# Swaps at the interface of a nanobody and an NlpC family hydrolase

The starting design is a 119-residue nanobody set against a cell wall-associated NlpC family hydrolase from Nonomuraea. All structures and binding outcomes here are computed rather than measured.

Target: MTRKRPALAAVLLFCCMGSGYESVNAGERALNAALEMRGVPYSWGGGGANGPSFGIGRGATTVGFDCSGLTQYAWARAGVRIKRTARGQWRNGWPVPEGQVRPGDLVFYDSNPVSPGPEHVGIAVDGERIVHASSTGGFVTFAPLVRRGYMGAVRPAETAPTTSEAATG

Starting nanobody: QVQLQESGGGLVQAGGSLRLSCAASGYSVSNLIVGWYRQAPGKEREFVAAIFGRGITAYADSVKGRFTISRDNAKNTVYLQMNSLKPEDTAVYYCAAVNRLEENPRPYWGQGTQVTVSS

Predicted starting complex, target first:
Amino acid sequence: MTRKRPALAAVLLFCCMGSGYESVNAGERALNAALEMRGVPYSWGGGGANGPSFGIGRGATTVGFDCSGLTQYAWARAGVRIKRTARGQWRNGWPVPEGQVRPGDLVFYDSNPVSPGPEHVGIAVDGERIVHASSTGGFVTFAPLVRRGYMGAVRPAETAPTTSEAATG
Amino acid sequence: QVQLQESGGGLVQAGGSLRLSCAASGYSVSNLIVGWYRQAPGKEREFVAAIFGRGITAYADSVKGRFTISRDNAKNTVYLQMNSLKPEDTAVYYCAAVNRLEENPRPYWGQGTQVTVSS
Repeated sequence: MTRKRPALAAVLLFCCMGSGYESVNAGERALNAALEMRGVPYSWGGGGANGPSFGIGRGATTVGFDCSGLTQYAWARAGVRIKRTARGQWRNGWPVPEGQVRPGDLVFYDSNPVSPGPEHVGIAVDGERIVHASSTGGFVTFAPLVRRGYMGAVRPAETAPTTSEAATG
Repeated sequence: QVQLQESGGGLVQAGGSLRLSCAASGYSVSNLIVGWYRQAPGKEREFVAAIFGRGITAYADSVKGRFTISRDNAKNTVYLQMNSLKPEDTAVYYCAAVNRLEENPRPYWGQGTQVTVSS
């Protein structure tokens, strides 16, 4: 019989509430940062954690974001580092079922049927829309969340597990 | 519709300074992404500087450390302070804006202002 529940439970409840609030706020902060970038041009290979930038190739003359540069910027404003590429972001987030998407979740699409994808990523506004850096010639704008090529969603933040490769300490 | 009026161009000696202004009307400049572009005769238009949401700025490498973009919400105006001017800076300078609140964003352009830097 153990009698140590009260103090540990109180500490756990406080930590869980704090962590829960921070995770919800992190996704909302990421979304808000992305929404502030609406109208920024799409730039192939452009942008990242520090804001819009020149891209590469066809993006070399445009200051803006590509799809995963925008998402990296957005989550950096929320204090969370995510990978630079859509594939890296897909592999390093906690899976989110379609009906459970929340503001700030990363939503992925396979735009090339011969490649294993994902080739595109946006940030959930709600269960129906994303904000994303669309494509060359386009801008950061809204789009439907469920559309052609939908692969799924992930949540970065404190809810994402660390990789076992990083846990050698 | 966004209307943009550039001013502040002119003739200046190398090493001198100019301040370009882009006065916006129709929308608050706080809801605009505003950039400066330039085009020299026989060359393609090139990016110079932009100010984005949260006051984030970006500069072409050729102007970093010499040019500063800023926004004055009270005057509804974006400025380009150009210091240490070089003959290579000679061009028509264009202000461009994108309205963040438009459903289908598009660029709006000013008429341009000539900057000429003499040796």

Numbering runs sequentially along each chain, without an antibody scheme. In CDR1, I33 rests on the target's loop residues G39 and V40. In CDR2, F52 lies against target V40, P52 and V63, R54 forms a salt bridge with E36 on a target helix, and I56 meets target Y73. Framework F47 covers target F54 and V63. In CDR3, V98 touches target G39 and F139, P105 also leans on F139, and R100 makes a backbone hydrogen bond to target R38. Every swap below is in the nanobody.

1. I33T puts a smaller, hydroxyl-bearing side chain where isoleucine rests on target G39 and V40. Upon this swap, the complex is predicted to form far less readily, and the starting design remains the running best. No reliable pose emerges. Threonine may give up the packing without offering a useful replacement.

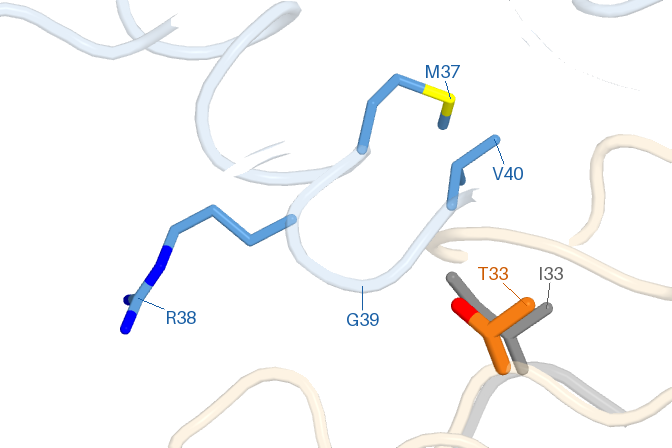
I33T beside target M37, R38, G39 and V40, with the old side chain gray, the new one orange and target residues blue. These views use one predicted model apiece and draw its polar contacts as dashes; the text counts only contacts that most of the models share.

2. R54G removes the side chain that lies along target E36 and pairs with its charge. Should it be adopted, the target is expected to be held about equally tightly, so it is not kept. Glycine only grazes E36, which suggests that the salt bridge is dispensable here.

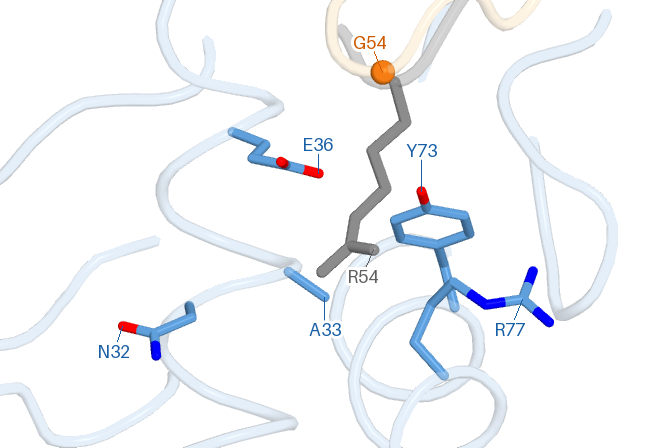
R54G with target N32, A33, E36, Y73 and R77.

3. I33T+R106P again replaces the isoleucine over target G39 and V40, along with a CDR3 arginine that just brushes target F139. Predicted binding is far worse than that of the running best. The candidate cannot be placed with confidence. I33T alone does similar harm, so the proline's own effect is unknown.

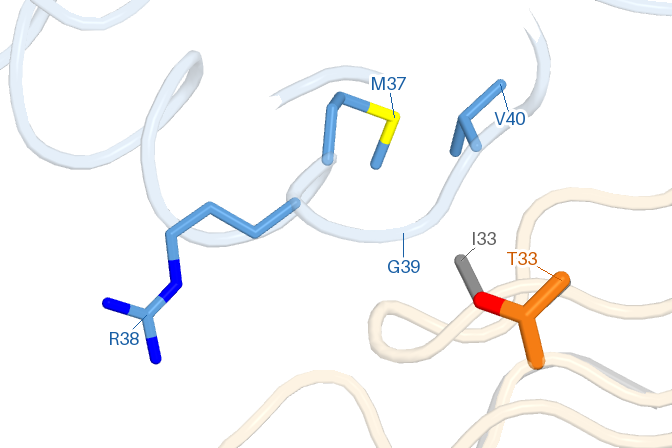
I33T near target M37 through V40, with the variant laid onto the earlier design's pose.

4. I33L+R100Q reshapes the side chain on target G39 and V40 and neutralizes the arginine lying against target R38. The computed consequence for complex formation is a loss. There is no trustworthy pose to inspect, and either the altered branching or the missing arginine could be responsible.

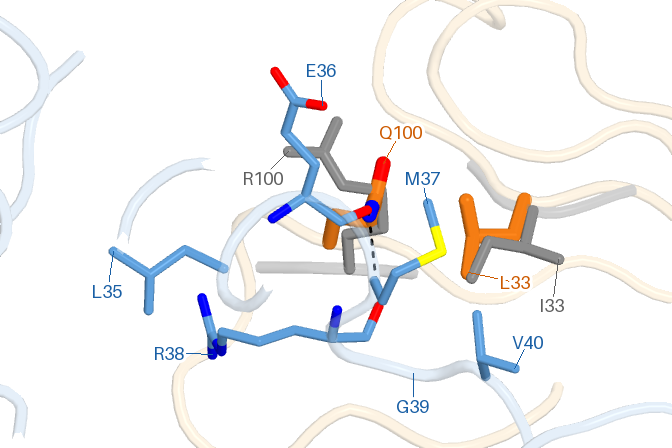
I33L+R100Q along target L35 through V40.

5. P105K exchanges the CDR3 proline on target F139 for a long, charged lysine. This candidate is likely to bind far less avidly than the running best. Its placement is uncertain. Proline both restrains a loop and packs well on aromatic rings, and lysine may sacrifice both advantages.

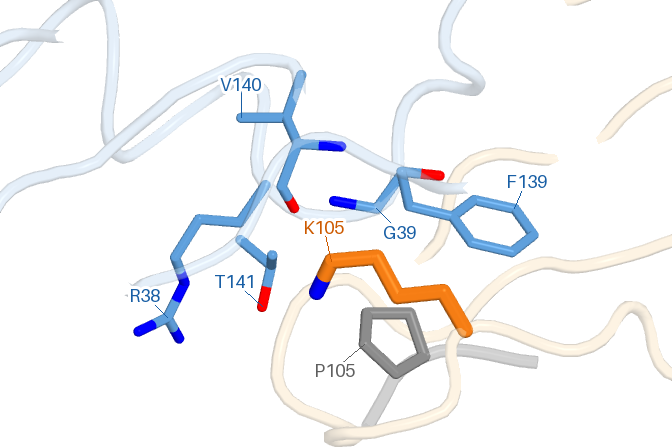
P105K near target G39, F139 and T141, overlaid on the earlier design's pose.

6. R54W trades the salt bridge to target E36 for a broad aromatic ring. With this swap, the modelled complex forms about as readily, and the running best stands. Tryptophan spreads over target A33, E36 and R77, while the nanobody's R100 picks up a salt bridge to E36. These gains may simply offset the loss.

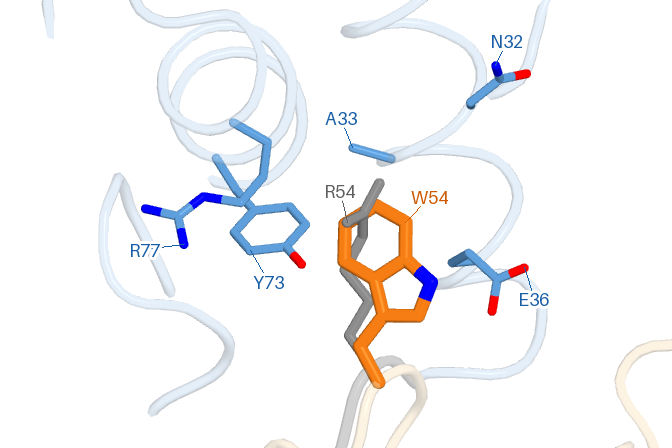
R54W among target N32, A33, E36, Y73 and R77.

7. P105N puts a small amide in place of the proline against target F139. If it is adopted, the prediction is that the target will be held far more weakly. No dependable pose results. Since a neutral side chain fares like lysine, the likelier cause is the loss of proline itself.

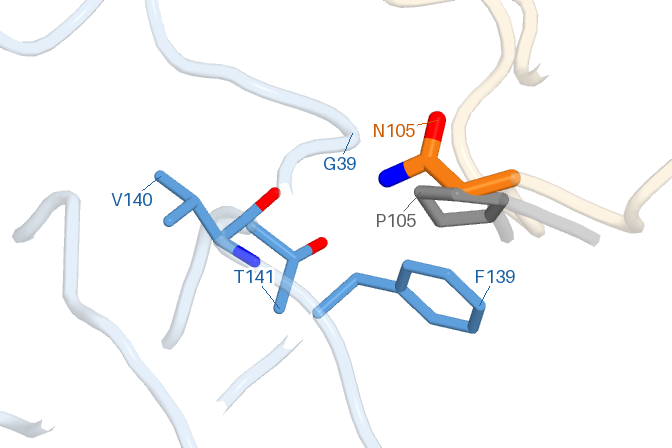
P105N near target G39, F139, V140 and T141, overlaid on the earlier design's pose.

8. I33D+E102D brings a negative charge to the contact with target G39 and V40 and shortens a CDR3 glutamate that has no lasting target contact. Computed binding is far worse than the running best's. The pose is unresolved. A carboxylate would probably be costly to bury against this loop, although neither swap is tested alone.

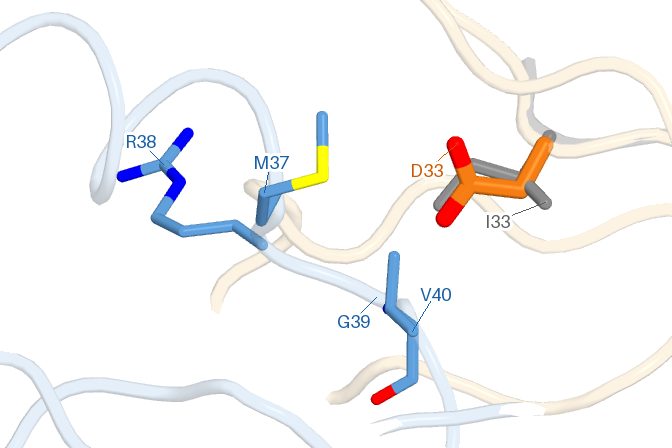
I33D beside target M37 through V40, overlaid on the earlier design's pose.

9. G53N adds a side chain to a CDR2 glycine that skims target E36 and M37. The predicted effect on complex formation is essentially nil, and glycine stays. Asparagine sits against E36 and hydrogen bonds to its backbone. Nanobody P105 and P107 gain contact with target T141 and F139 respectively, but I56 leaves target Y73, so the changes may cancel.

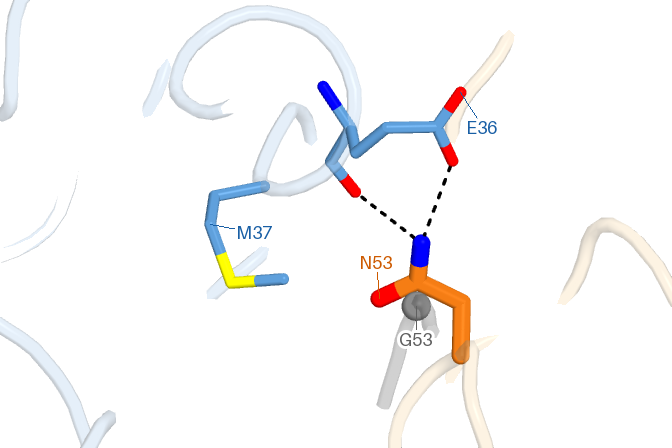
G53N next to target E36 and M37.

10. I33Y sets a large phenolic ring where isoleucine meets target G39 and V40. The candidate is expected to bind far less avidly than the running best. No convincing arrangement is found, perhaps because there is little room for the ring so close to the target's main chain.

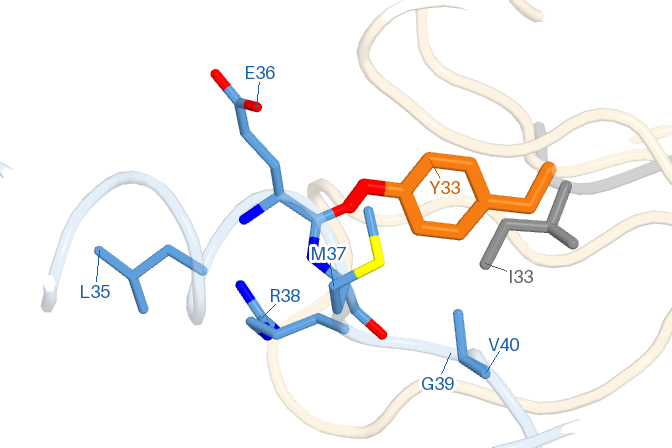
I33Y alongside target L35 through V40.

11. L101Y enlarges a CDR3 leucine that only glances off target R38. Upon this swap, the complex is predicted to form less readily. The pose becomes uncertain, and the faint original contact does not explain the loss.

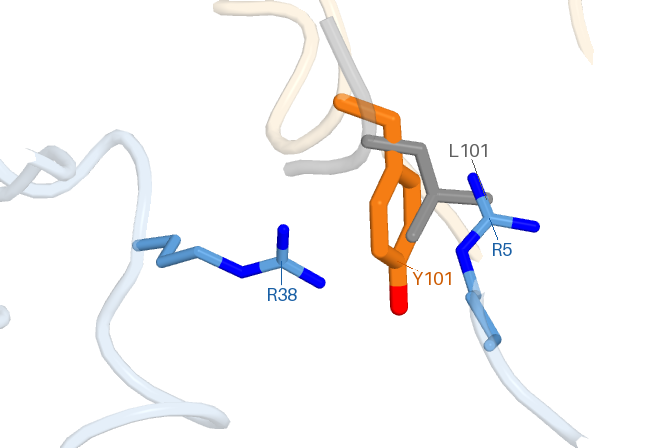
L101Y with target R5 and R38.

12. R54S substitutes a short hydroxyl side chain for the arginine paired with target E36. Should it be adopted, the modelled hold on the target is far weaker. No reliable pose is available. The lost salt bridge is not a sufficient explanation, because glycine and tryptophan are both tolerated here, so the cause remains unclear.

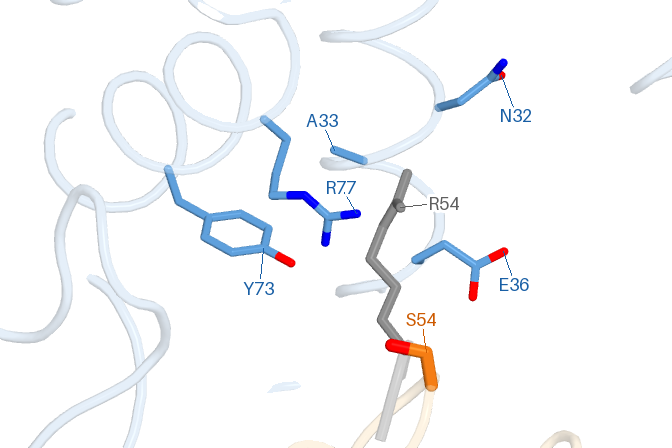
R54S near target N32, A33, E36, Y73 and R77.

13. I33N offers a neutral amide where isoleucine lies on target G39 and V40. Predicted binding is far better than that of the running best, and this candidate takes its place. Asparagine hydrogen bonds to the backbone of target R38 and G39. Elsewhere, nanobody I56 gains target M37, and R100 forms a salt bridge with target E36. The loop's exposed main chain seems to reward a well-placed polar partner: threonine has a different reach, and aspartate lacks the amide's hydrogen bond donor.

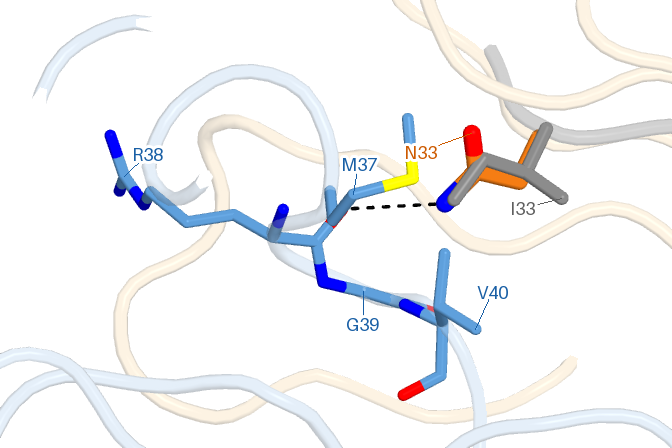
I33N beside target M37, R38, G39 and V40.

14. R54G+R100I, made with N33 in place, removes both arginines paired with target E36, of which R100 also lies against target R38. The computed consequence for complex formation is a large loss. Isoleucine preserves the backbone hydrogen bond and packing with R38, but glycine scarcely reaches E36 and both salt bridges are gone. R54G alone is neutral in the starting design, so the cost may come from R100I or from leaving E36 without either partner.

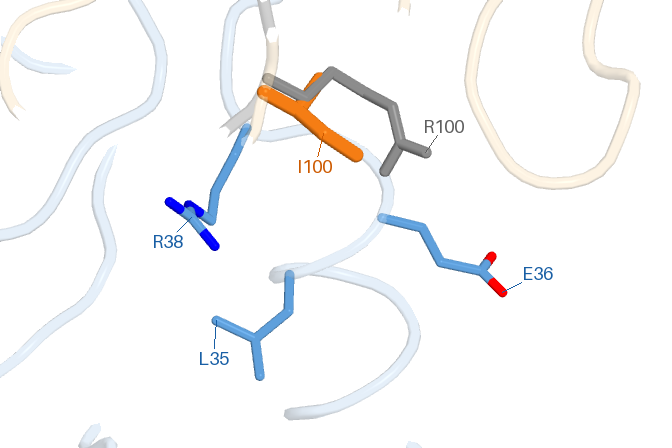
R100I with target L35, E36 and R38.

15. P107R changes a CDR3 proline that, in the running best, rests on target F139. This candidate is predicted to bind more avidly and becomes the running best, carrying I33N+P107R. Arginine still lies on F139, while nanobody R54 loses its salt bridge to target E36. A guanidinium group can interact favorably with an aromatic face, but the contacts alone do not explain the gain.

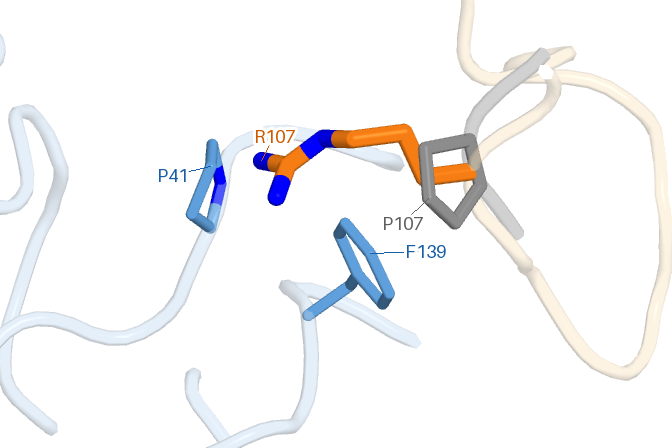
P107R near target P41 and F139.

16. A58V+V98T enlarges a CDR2 alanine that hardly reaches target V63 and exchanges a methyl for a hydroxyl on the valine against target G39 and F139. With these swaps, the modelled complex forms more readily, and both join the running best. V58 now packs against V63, and T98 retains valine's contacts while hydrogen bonding to the G39 backbone. Nanobody N33 gives up its own bond to G39, P105 settles onto that glycine, and R54 regains its salt bridge to target E36. Fuller packing, the new hydrogen bond or both could account for the gain.

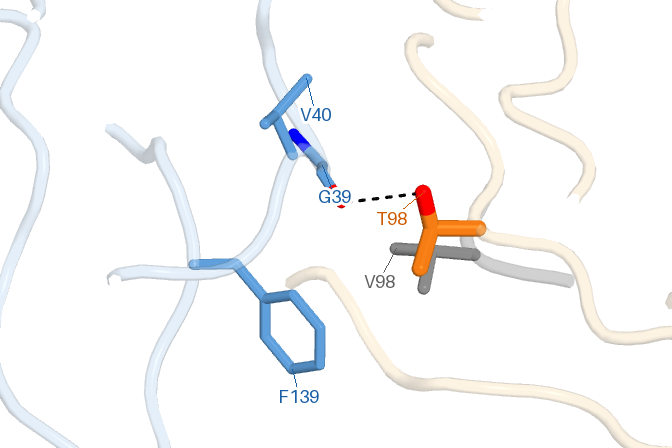
V98T against target G39, V40 and F139.

17. N33W+G53W places tryptophans at the asparagine bonded to the backbone of target R38 and at the glycine skimming target E36 and M37. Should the pair be adopted, the target is expected to be held far more weakly, so neither is kept. W33 retains the R38 bond and covers target M37, G39 and V40, while W53 hydrogen bonds to E36 and presses on E36 and M37. Nanobody R100 gains packing on R38, and I56 loses M37. The added contacts do not explain the loss, though crowding around M37 is a possibility.

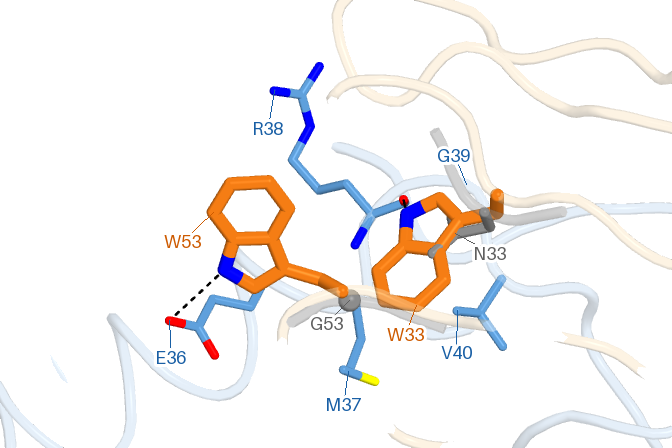
N33W+G53W along target E36 through V40.

The best design overall is candidate 16, which carries I33N+A58V+V98T+P107R. It is predicted to bind far better than the start, and its modelled interface is a confident one.

Final nanobody: QVQLQESGGGLVQAGGSLRLSCAASGYSVSNLNVGWYRQAPGKEREFVAAIFGRGITVYADSVKGRFTISRDNAKNTVYLQMNSLKPEDTAVYYCAATNRLEENPRRYWGQGTQVTVSS

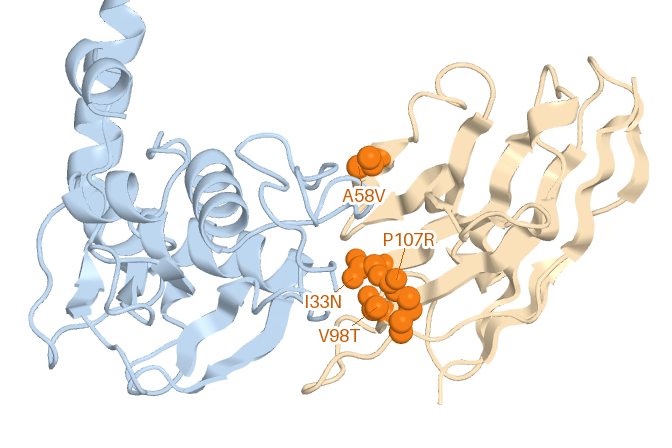
The whole final complex, with the target pale blue, the nanobody pale orange and the side chains that differ from the start as orange spheres.

Against this target, the predictions favor compact, neutral polar side chains that hydrogen bond to the main chain of its R38 and G39. Asparagine at nanobody position 33 is the clearest case. Threonine at 98 fits the same idea, although its benefit appears only together with valine at 58.

Around that polar center, the favored design packs nanobody F47, F52 and V58 onto the target patch of V40, P52, F54 and V63, and I56 onto target M37 and Y73. The phenylalanines and I56 are never swapped, so their importance is inferred from contacts alone. Target F139 is best served by proline at nanobody position 105 and arginine at 107, while nanobody R100 and E103 make backbone hydrogen bonds to target R38 and T141 respectively. Keeping an arginine within reach of target E36 looks prudent, even though position 54 tolerates glycine or tryptophan in the starting design.

The predictions argue against threonine or tyrosine at nanobody position 33, lysine or asparagine at 105, serine at 54 and tyrosine at 101. Leucine, aspartate or tryptophan at 33 and replacements of R100 also fare poorly, but are seen only in paired swaps. Beside this target loop, a well-placed hydrogen bond appears to be worth more than added bulk.